The starting design was a 63-residue minibinder set against a helical surface of the delta subunit of a bacterial ATP synthase.

Target sequence: MANEQAAKRYAQAVMSLALEANALAAWRADLDDIASVLAESDAAPLLADGRIALETRLALLDRVLEVQPLALNLAKLLVSKGRSLDARTVAVAFNRMADAVEGIAHAEVTTAVDLAPEQAAVIERKLGEGLGKKVIVRATTDPAIIGGVVVKVGDHLVDGSVRTRLKQLRRELEGVR

Starting binder sequence: SANEVLIEFLDLLDDLEEITDEDEEQFSDFLALIGRGQATDAIRRARRYMALLRRRIREEEDQ

Structure prediction before any mutation:
Amino acid sequence: MANEQAAKRYAQAVMSLALEANALAAWRADLDDIASVLAESDAAPLLADGRIALETRLALLDRVLEVQPLALNLAKLLVSKGRSLDARTVAVAFNRMADAVEGIAHAEVTTAVDLAPEQAAVIERKLGEGLGKKVIVRATTDPAIIGGVVVKVGDHLVDGSVRTRLKQLRRELEGVR
Amino acid sequence: SANEVLIEFLDLLDDLEEITDEDEEQFSDFLALIGRGQATDAIRRARRYMALLRRRIREEEDQ
């Protein structure tokens, strides 16, 4: 079974609730807190340990999470299903859905050499022009790539129109001093 | 409430050994009805479907 598919269902459910209540920001914060505690804190091994009574693990959540009641129930569900370590995946999926609603796209840009912050900002602007959205770039360096730049937006590689804009951008960067 | 039904629906889906296309469609329909402000209809429809899910889970446990 793909745990990513379950995480998307959780994120979709939360997105529906957040939109109905106009509460995207509150849910972003609560899901981050849940992920921090369940997957990324000293409590994470205890919460994931099936040898510890479920009631004891759920009671720990009551003590350590300060989140809205429905978010607390979601955290308890994740622990009860043995998915506590997937909590960050749920938060990431939700944040990407929320960014789409707010008109923000995330681009993963892989280059053969490190990007300077100024170059990353230019890429964000050029991708934003091509996509009609605000773009946040995550830069990764991989010296093994051939062809200089690989761009992924969401689950797809960039289309030809964005590739053309990136090619033009690369020329502009090479010509600017 | 719709919030309680949503948590129960997620709980039941996680208990299934295999989630079918119909299961995914019913969950998506529930979410869509909630988003359109049709919570009463969403809850009634979801509870009917969840009764079927509970029966499937029991059958899987008996295997």

The binder's first helix supplied most of the interface. Its N3, L6, I7 and L10 covered a largely nonpolar patch around target A13, L17, L70, L74 and L77. Further along, binder D11 and D15 formed salt bridges with target K81, while D14 paired with target R83. From the second helix, E24 reached target R9, and L31 rested against target Q12, A13 and S16. All structures described here, and every gain, loss or lack of change, were computed rather than measured.

## Round 1: I19→A

The loop substitution I19→A was predicted to leave binding essentially unchanged. Isoleucine only grazed target R9, as did alanine, so the larger side chain apparently added little. Binder L13 and E24 gained packing against R9, but the starting design remained the incumbent, the best so far.

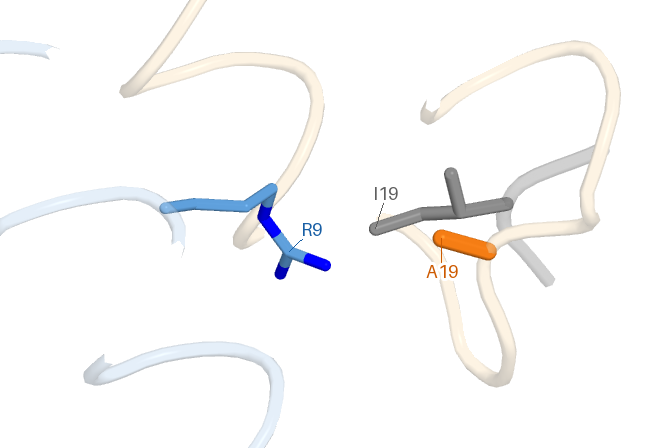
Binder I19→A beside target R9, with the old side chain in gray, the new one in orange and the target in blue. These views use one predicted model apiece and draw its polar contacts as dashes; only those that persist from model to model count as bonds in the text.

## Round 2: L10→I

In the first helix, L10→I was predicted to destabilize the complex. Leucine had sat among target R9, Y10, A13 and L77, whereas the variant could not be placed reliably. Since the side chains are isomers, the loss probably reflected shape: isoleucine branches closer to the backbone.

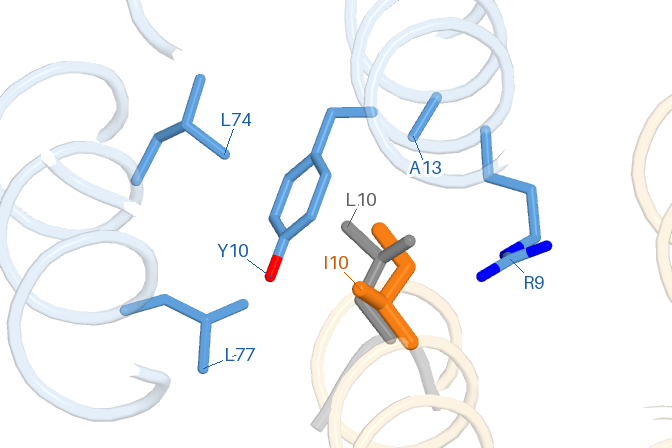
Binder L10→I among target R9, Y10, A13, L74 and L77.

## Round 3: N3→I

With N3→I, near the start of the first helix, the design was predicted to bind more weakly. Asparagine had lain against target L70, and no dependable binding geometry emerged for isoleucine. A nonpolar neighbor was evidently not enough to favor this branched, hydrophobic replacement.

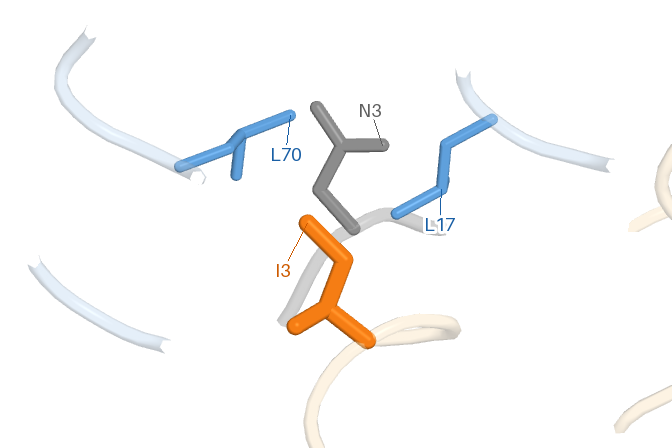
Binder N3→I near target L17 and L70.

## Round 4: I7→L

I7→L was predicted to stabilize the complex, and the variant became the incumbent. In the first helix, isoleucine had pressed against target L70 and L74, while leucine lightly brushed L70, N73, L74 and L77. These lighter contacts did not clearly explain the gain; leucine's greater preference for helices may have contributed.

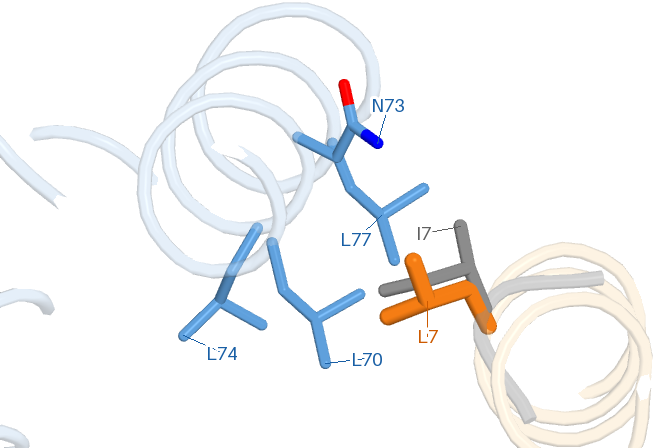
Binder I7→L with target L70, N73, L74 and L77.

## Round 5: D14→L

The first-helix substitution D14→L was predicted to destabilize the complex severely. Aspartate had hydrogen-bonded to target Y10, formed a salt bridge with R83 and lain against K81. Leucine can make neither polar interaction, which plausibly explained why the variant found no convincing position on the target.

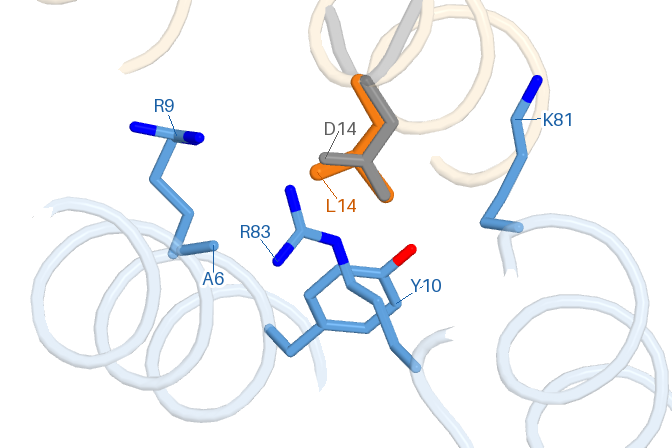
Binder D14→L, laid onto the earlier design's pose, with target A6, R9, Y10, K81 and R83.

## Round 6: L31→F

Carrying L31→F in its second helix, the binder was predicted to bind far more weakly. The incumbent's leucine leaned on target Q12, but with phenylalanine the arrangement of the complex became uncertain. The ring may have been too bulky for the gap between the helices.

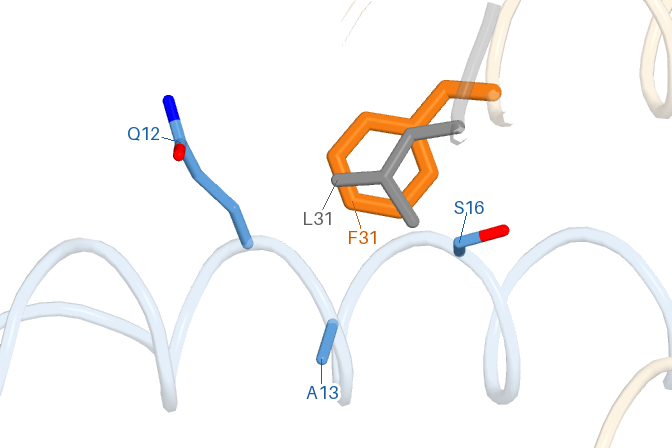
Binder L31→F opposite target Q12, A13 and S16.

## Round 7: L31→V

At the same position, L31→V was predicted to destabilize the complex. Valine kept leucine's contact with target Q12, so the contacts offered no explanation. Its β-branched shape, generally less suited to a helix, was one possible cause.

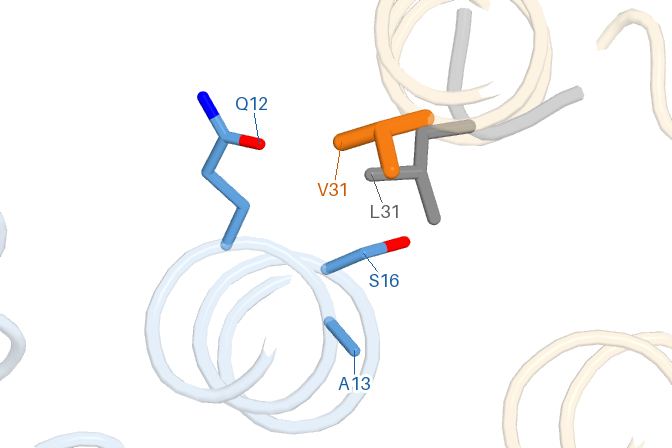
Binder L31→V opposite target Q12, A13 and S16.

## Round 8: N3→F

N3→F was predicted to have little effect on stability, and the incumbent stood. Phenylalanine preserved the contacts that asparagine now made with target L17 and L70 and added N73, while binder L10 lost contact with target A13. These changes may have offset each other. Tolerance of a ring suggested that isoleucine's difficulty here had been branching rather than size.

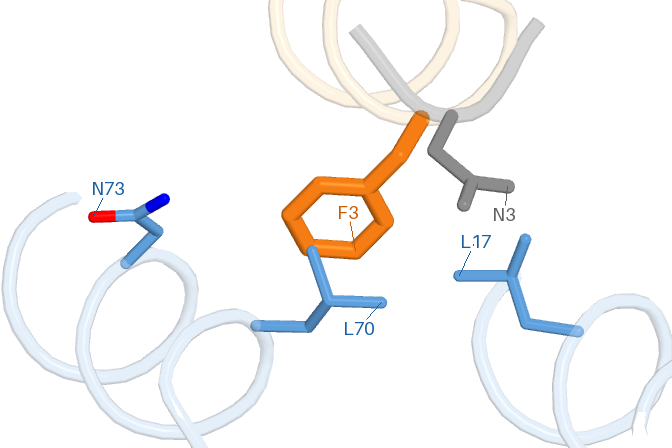
Binder N3→F near target L17, L70 and N73.

## Round 9: L6→D

The L6→D variant was predicted to bind much more weakly. Leucine, on the first helix, had covered target A13 and L17, and its replacement left the binding mode unresolved. Aspartate would shed water at considerable cost to occupy such a nonpolar site, a likely reason for the loss.

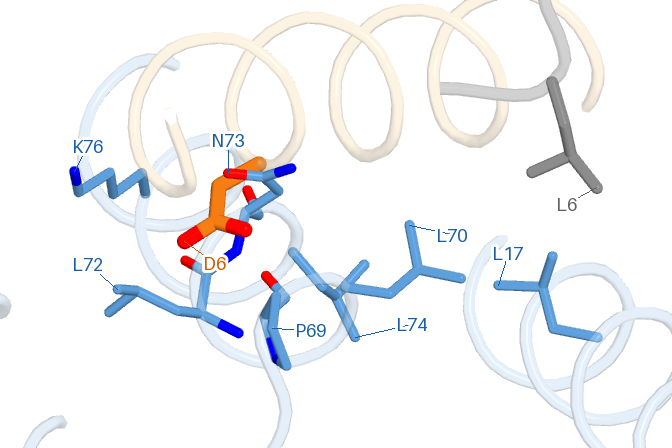
Binder L6→D, superimposed on the earlier design's pose, with target residues including L17, L70, N73 and L74.

## Round 10: D15→Y

D15→Y, also in the first helix, was predicted to destabilize the complex greatly. Aspartate had formed a salt bridge with target K81, and the tyrosine variant could not be positioned with confidence. Negative charge appeared to matter beside this basic part of the target.

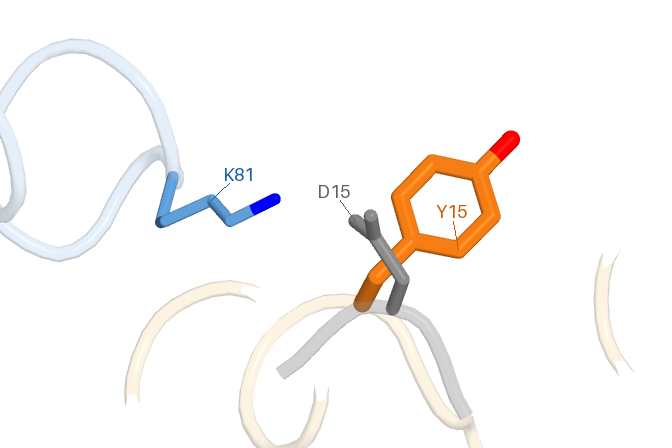
Binder D15→Y, laid onto the earlier design's pose, beside target K81.

## Round 11: L13→D

With L13→D, the design was predicted to bind far more weakly. Leucine had only skimmed target R9, and although aspartate might have paired with that arginine, no reliable complex emerged. So slight a contact could not explain the loss. Leucine may instead have supported the first helix or the binder's own core.

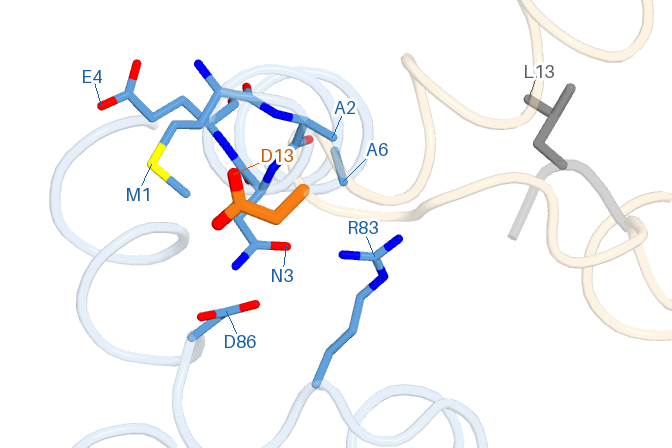
Binder L13→D, overlaid on the earlier design's pose, with target residues including E4, A6, R83 and D86.

## Round 12: L10→F

L10→F was predicted to destabilize the complex strongly. Leucine had fitted between target R9, Y10, A13 and L77, whereas the phenylalanine variant had no well-defined placement. The site seemed unable to accommodate a larger, rigid ring, despite its similar hydrophobicity.

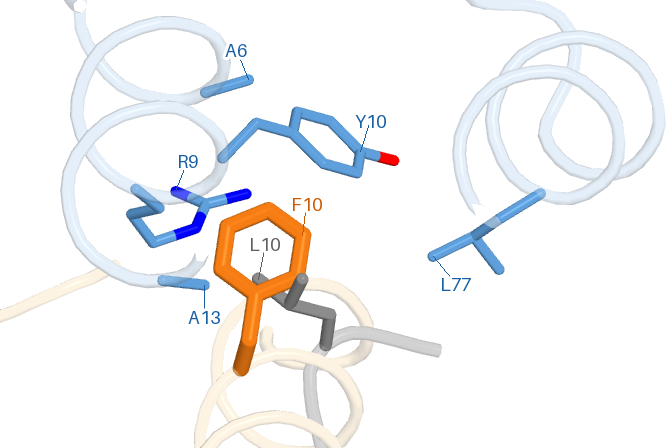
Binder L10→F among target A6, R9, Y10, A13 and L77.

## Round 13: L31→A

The L31→A variant was predicted to bind far more tightly and became the incumbent, retaining L7. Alanine still touched target Q12, and its backbone gained a hydrogen bond to target S16. Nearby, binder S28 hydrogen-bonded to Q12 and binder I34 settled against S16, although binder L10 lost contact with target A13. A small, helix-favoring residue probably let the second helix seat more closely, as neither phenylalanine nor valine could.

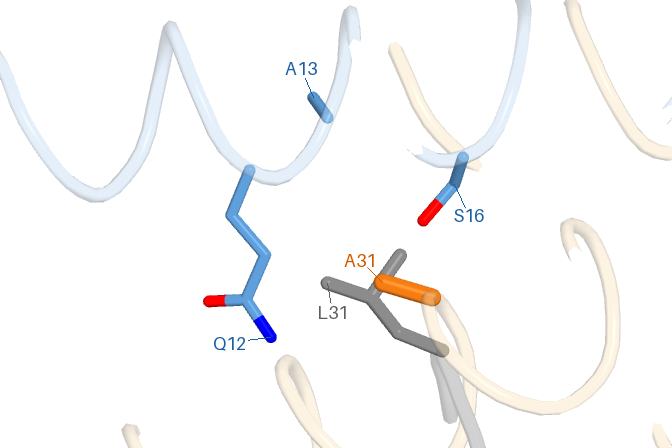
Binder L31→A opposite target Q12, A13 and S16.

## Round 14: L10→V

L10→V was predicted to destabilize the complex. Leucine had reached target R9, Y10 and L77, but valine kept only Y10, suggesting that it was too short to fill the site. Elsewhere, binder F27 gained contact with target Q12, and binder I34 parted from target E20.

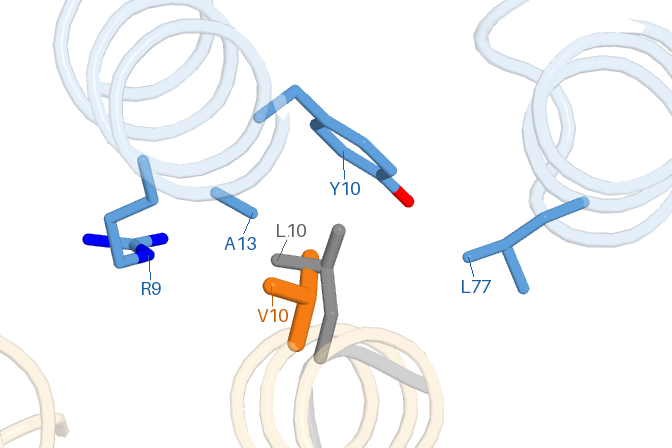
Binder L10→V with target R9, Y10, A13 and L77.

## Round 15: L10→Y

After L10→Y, the binder was predicted to bind much more weakly. Leucine's packing against target R9, Y10 and L77 gave way to an uncertain binding geometry. As with phenylalanine, crowding was a likely cause, perhaps compounded by the cost of burying a hydroxyl group.

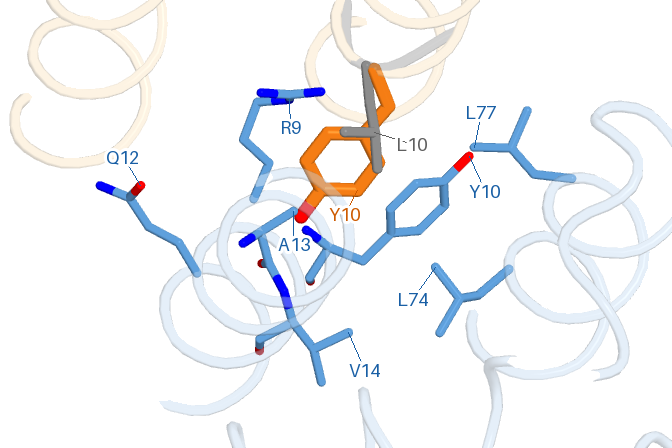
Binder L10→Y, laid onto the earlier design's pose, with target residues including R9, Y10, A13 and L77.

## Round 16: D11→G

In the first helix, D11→G was predicted to stabilize the complex, and it joined L7 and A31 in the incumbent. Aspartate had lain against target L77 and K81, with a salt bridge and a backbone hydrogen bond to the lysine. Glycine made only glancing contact with either residue. The contacts did not account for the gain, particularly as glycine usually weakens helices, though relief of crowding or of repulsion among neighboring acidic residues was possible.

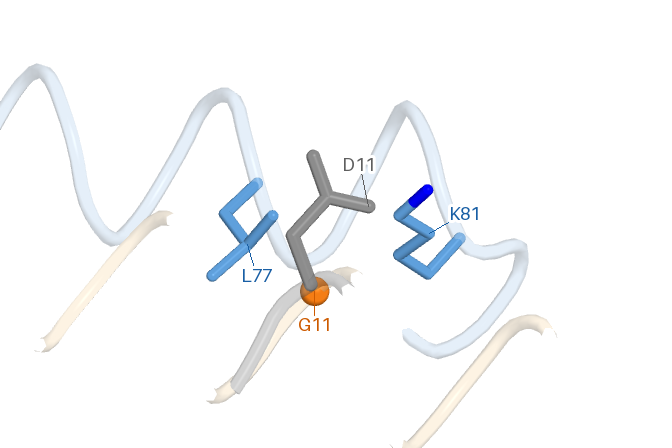
Binder D11→G beside target L77 and K81.

## Round 17: L6→R

L6→R was predicted to destabilize the complex severely. Arginine kept leucine's contact with target L17 and formed a salt bridge with E20, but lost A13. Binder L7 gained contact with target L74, and binder G11 a backbone hydrogen bond to target K81. However, binder A31 and I34 both lost their hold on target S16. The new interactions apparently could not repay the loss of nonpolar fit and the disturbance of the second helix.

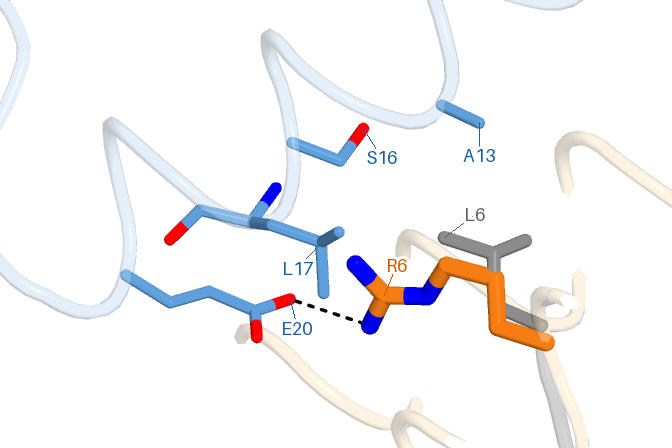
Binder L6→R with target A13, S16, L17 and E20.

## Round 18: L7→P

The L7→P variant was predicted to bind more weakly. The incumbent's leucine rested on target L70 and N73, while proline merely grazed L77, and binder N3 lost contact with target L17. New contacts from binder L10, D14 and E24 to target A13, R9 and Q5, respectively, did not compensate. Proline lacks a backbone amide hydrogen and may also have distorted the first helix.

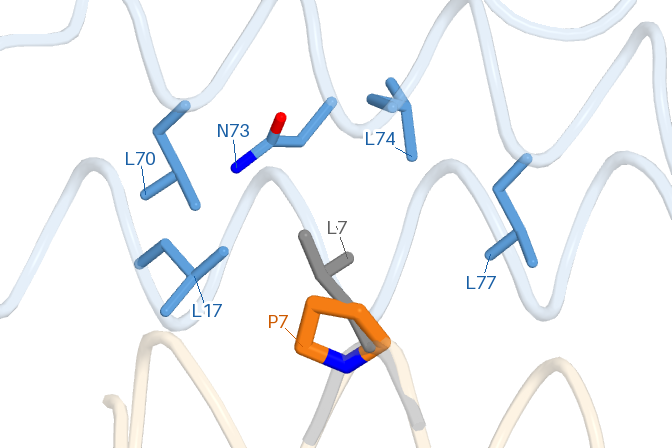
Binder L7→P with target L17, L70, N73, L74 and L77.

## The resulting design

The best design combined I7→L, L31→A and D11→G. It had a confidently modelled interface and was predicted to bind far more tightly than the starting design.

Final binder sequence: SANEVLLEFLGLLDDLEEITDEDEEQFSDFAALIGRGQATDAIRRARRYMALLRRRIREEEDQ

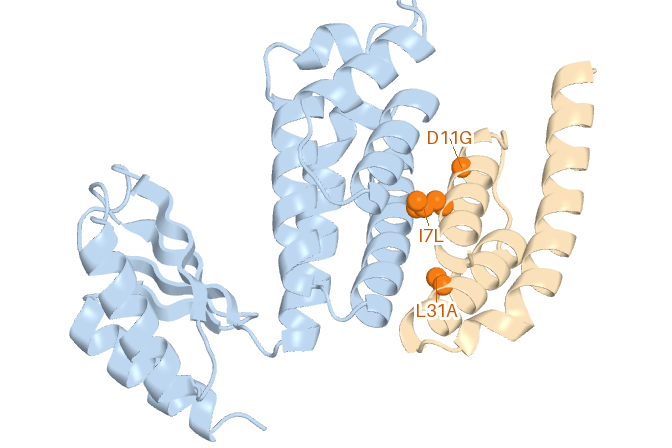
The whole final complex, with the target in pale blue, the binder in pale orange and the side chains that differ from the start as orange spheres.

Against this target, the predictions favored a row of leucines on the binder's first helix: L6 over target A13 and L17, L7 against target L70 and N73, and L10 among target R9, Y10 and L77. Position 10 was especially selective, with β-branched replacements faring worse and aromatic ones far worse. Beside this row, the predictions favored acidic residues, with binder D14 engaging target Y10 and R83 and binder D15 pairing with target K81. Position 11, however, did better as glycine than as a salt-bridging aspartate.

On the second helix, the preferred residue at position 31 was alanine, which accompanied added contacts with target Q12 and S16. Binder position 19 tolerated alanine, and position 3 tolerated phenylalanine but not isoleucine. The predictions argued against either charge at position 6, proline at 7, aspartate at 13, loss of the acids at 14 and 15, and bulky or β-branched side chains at 31.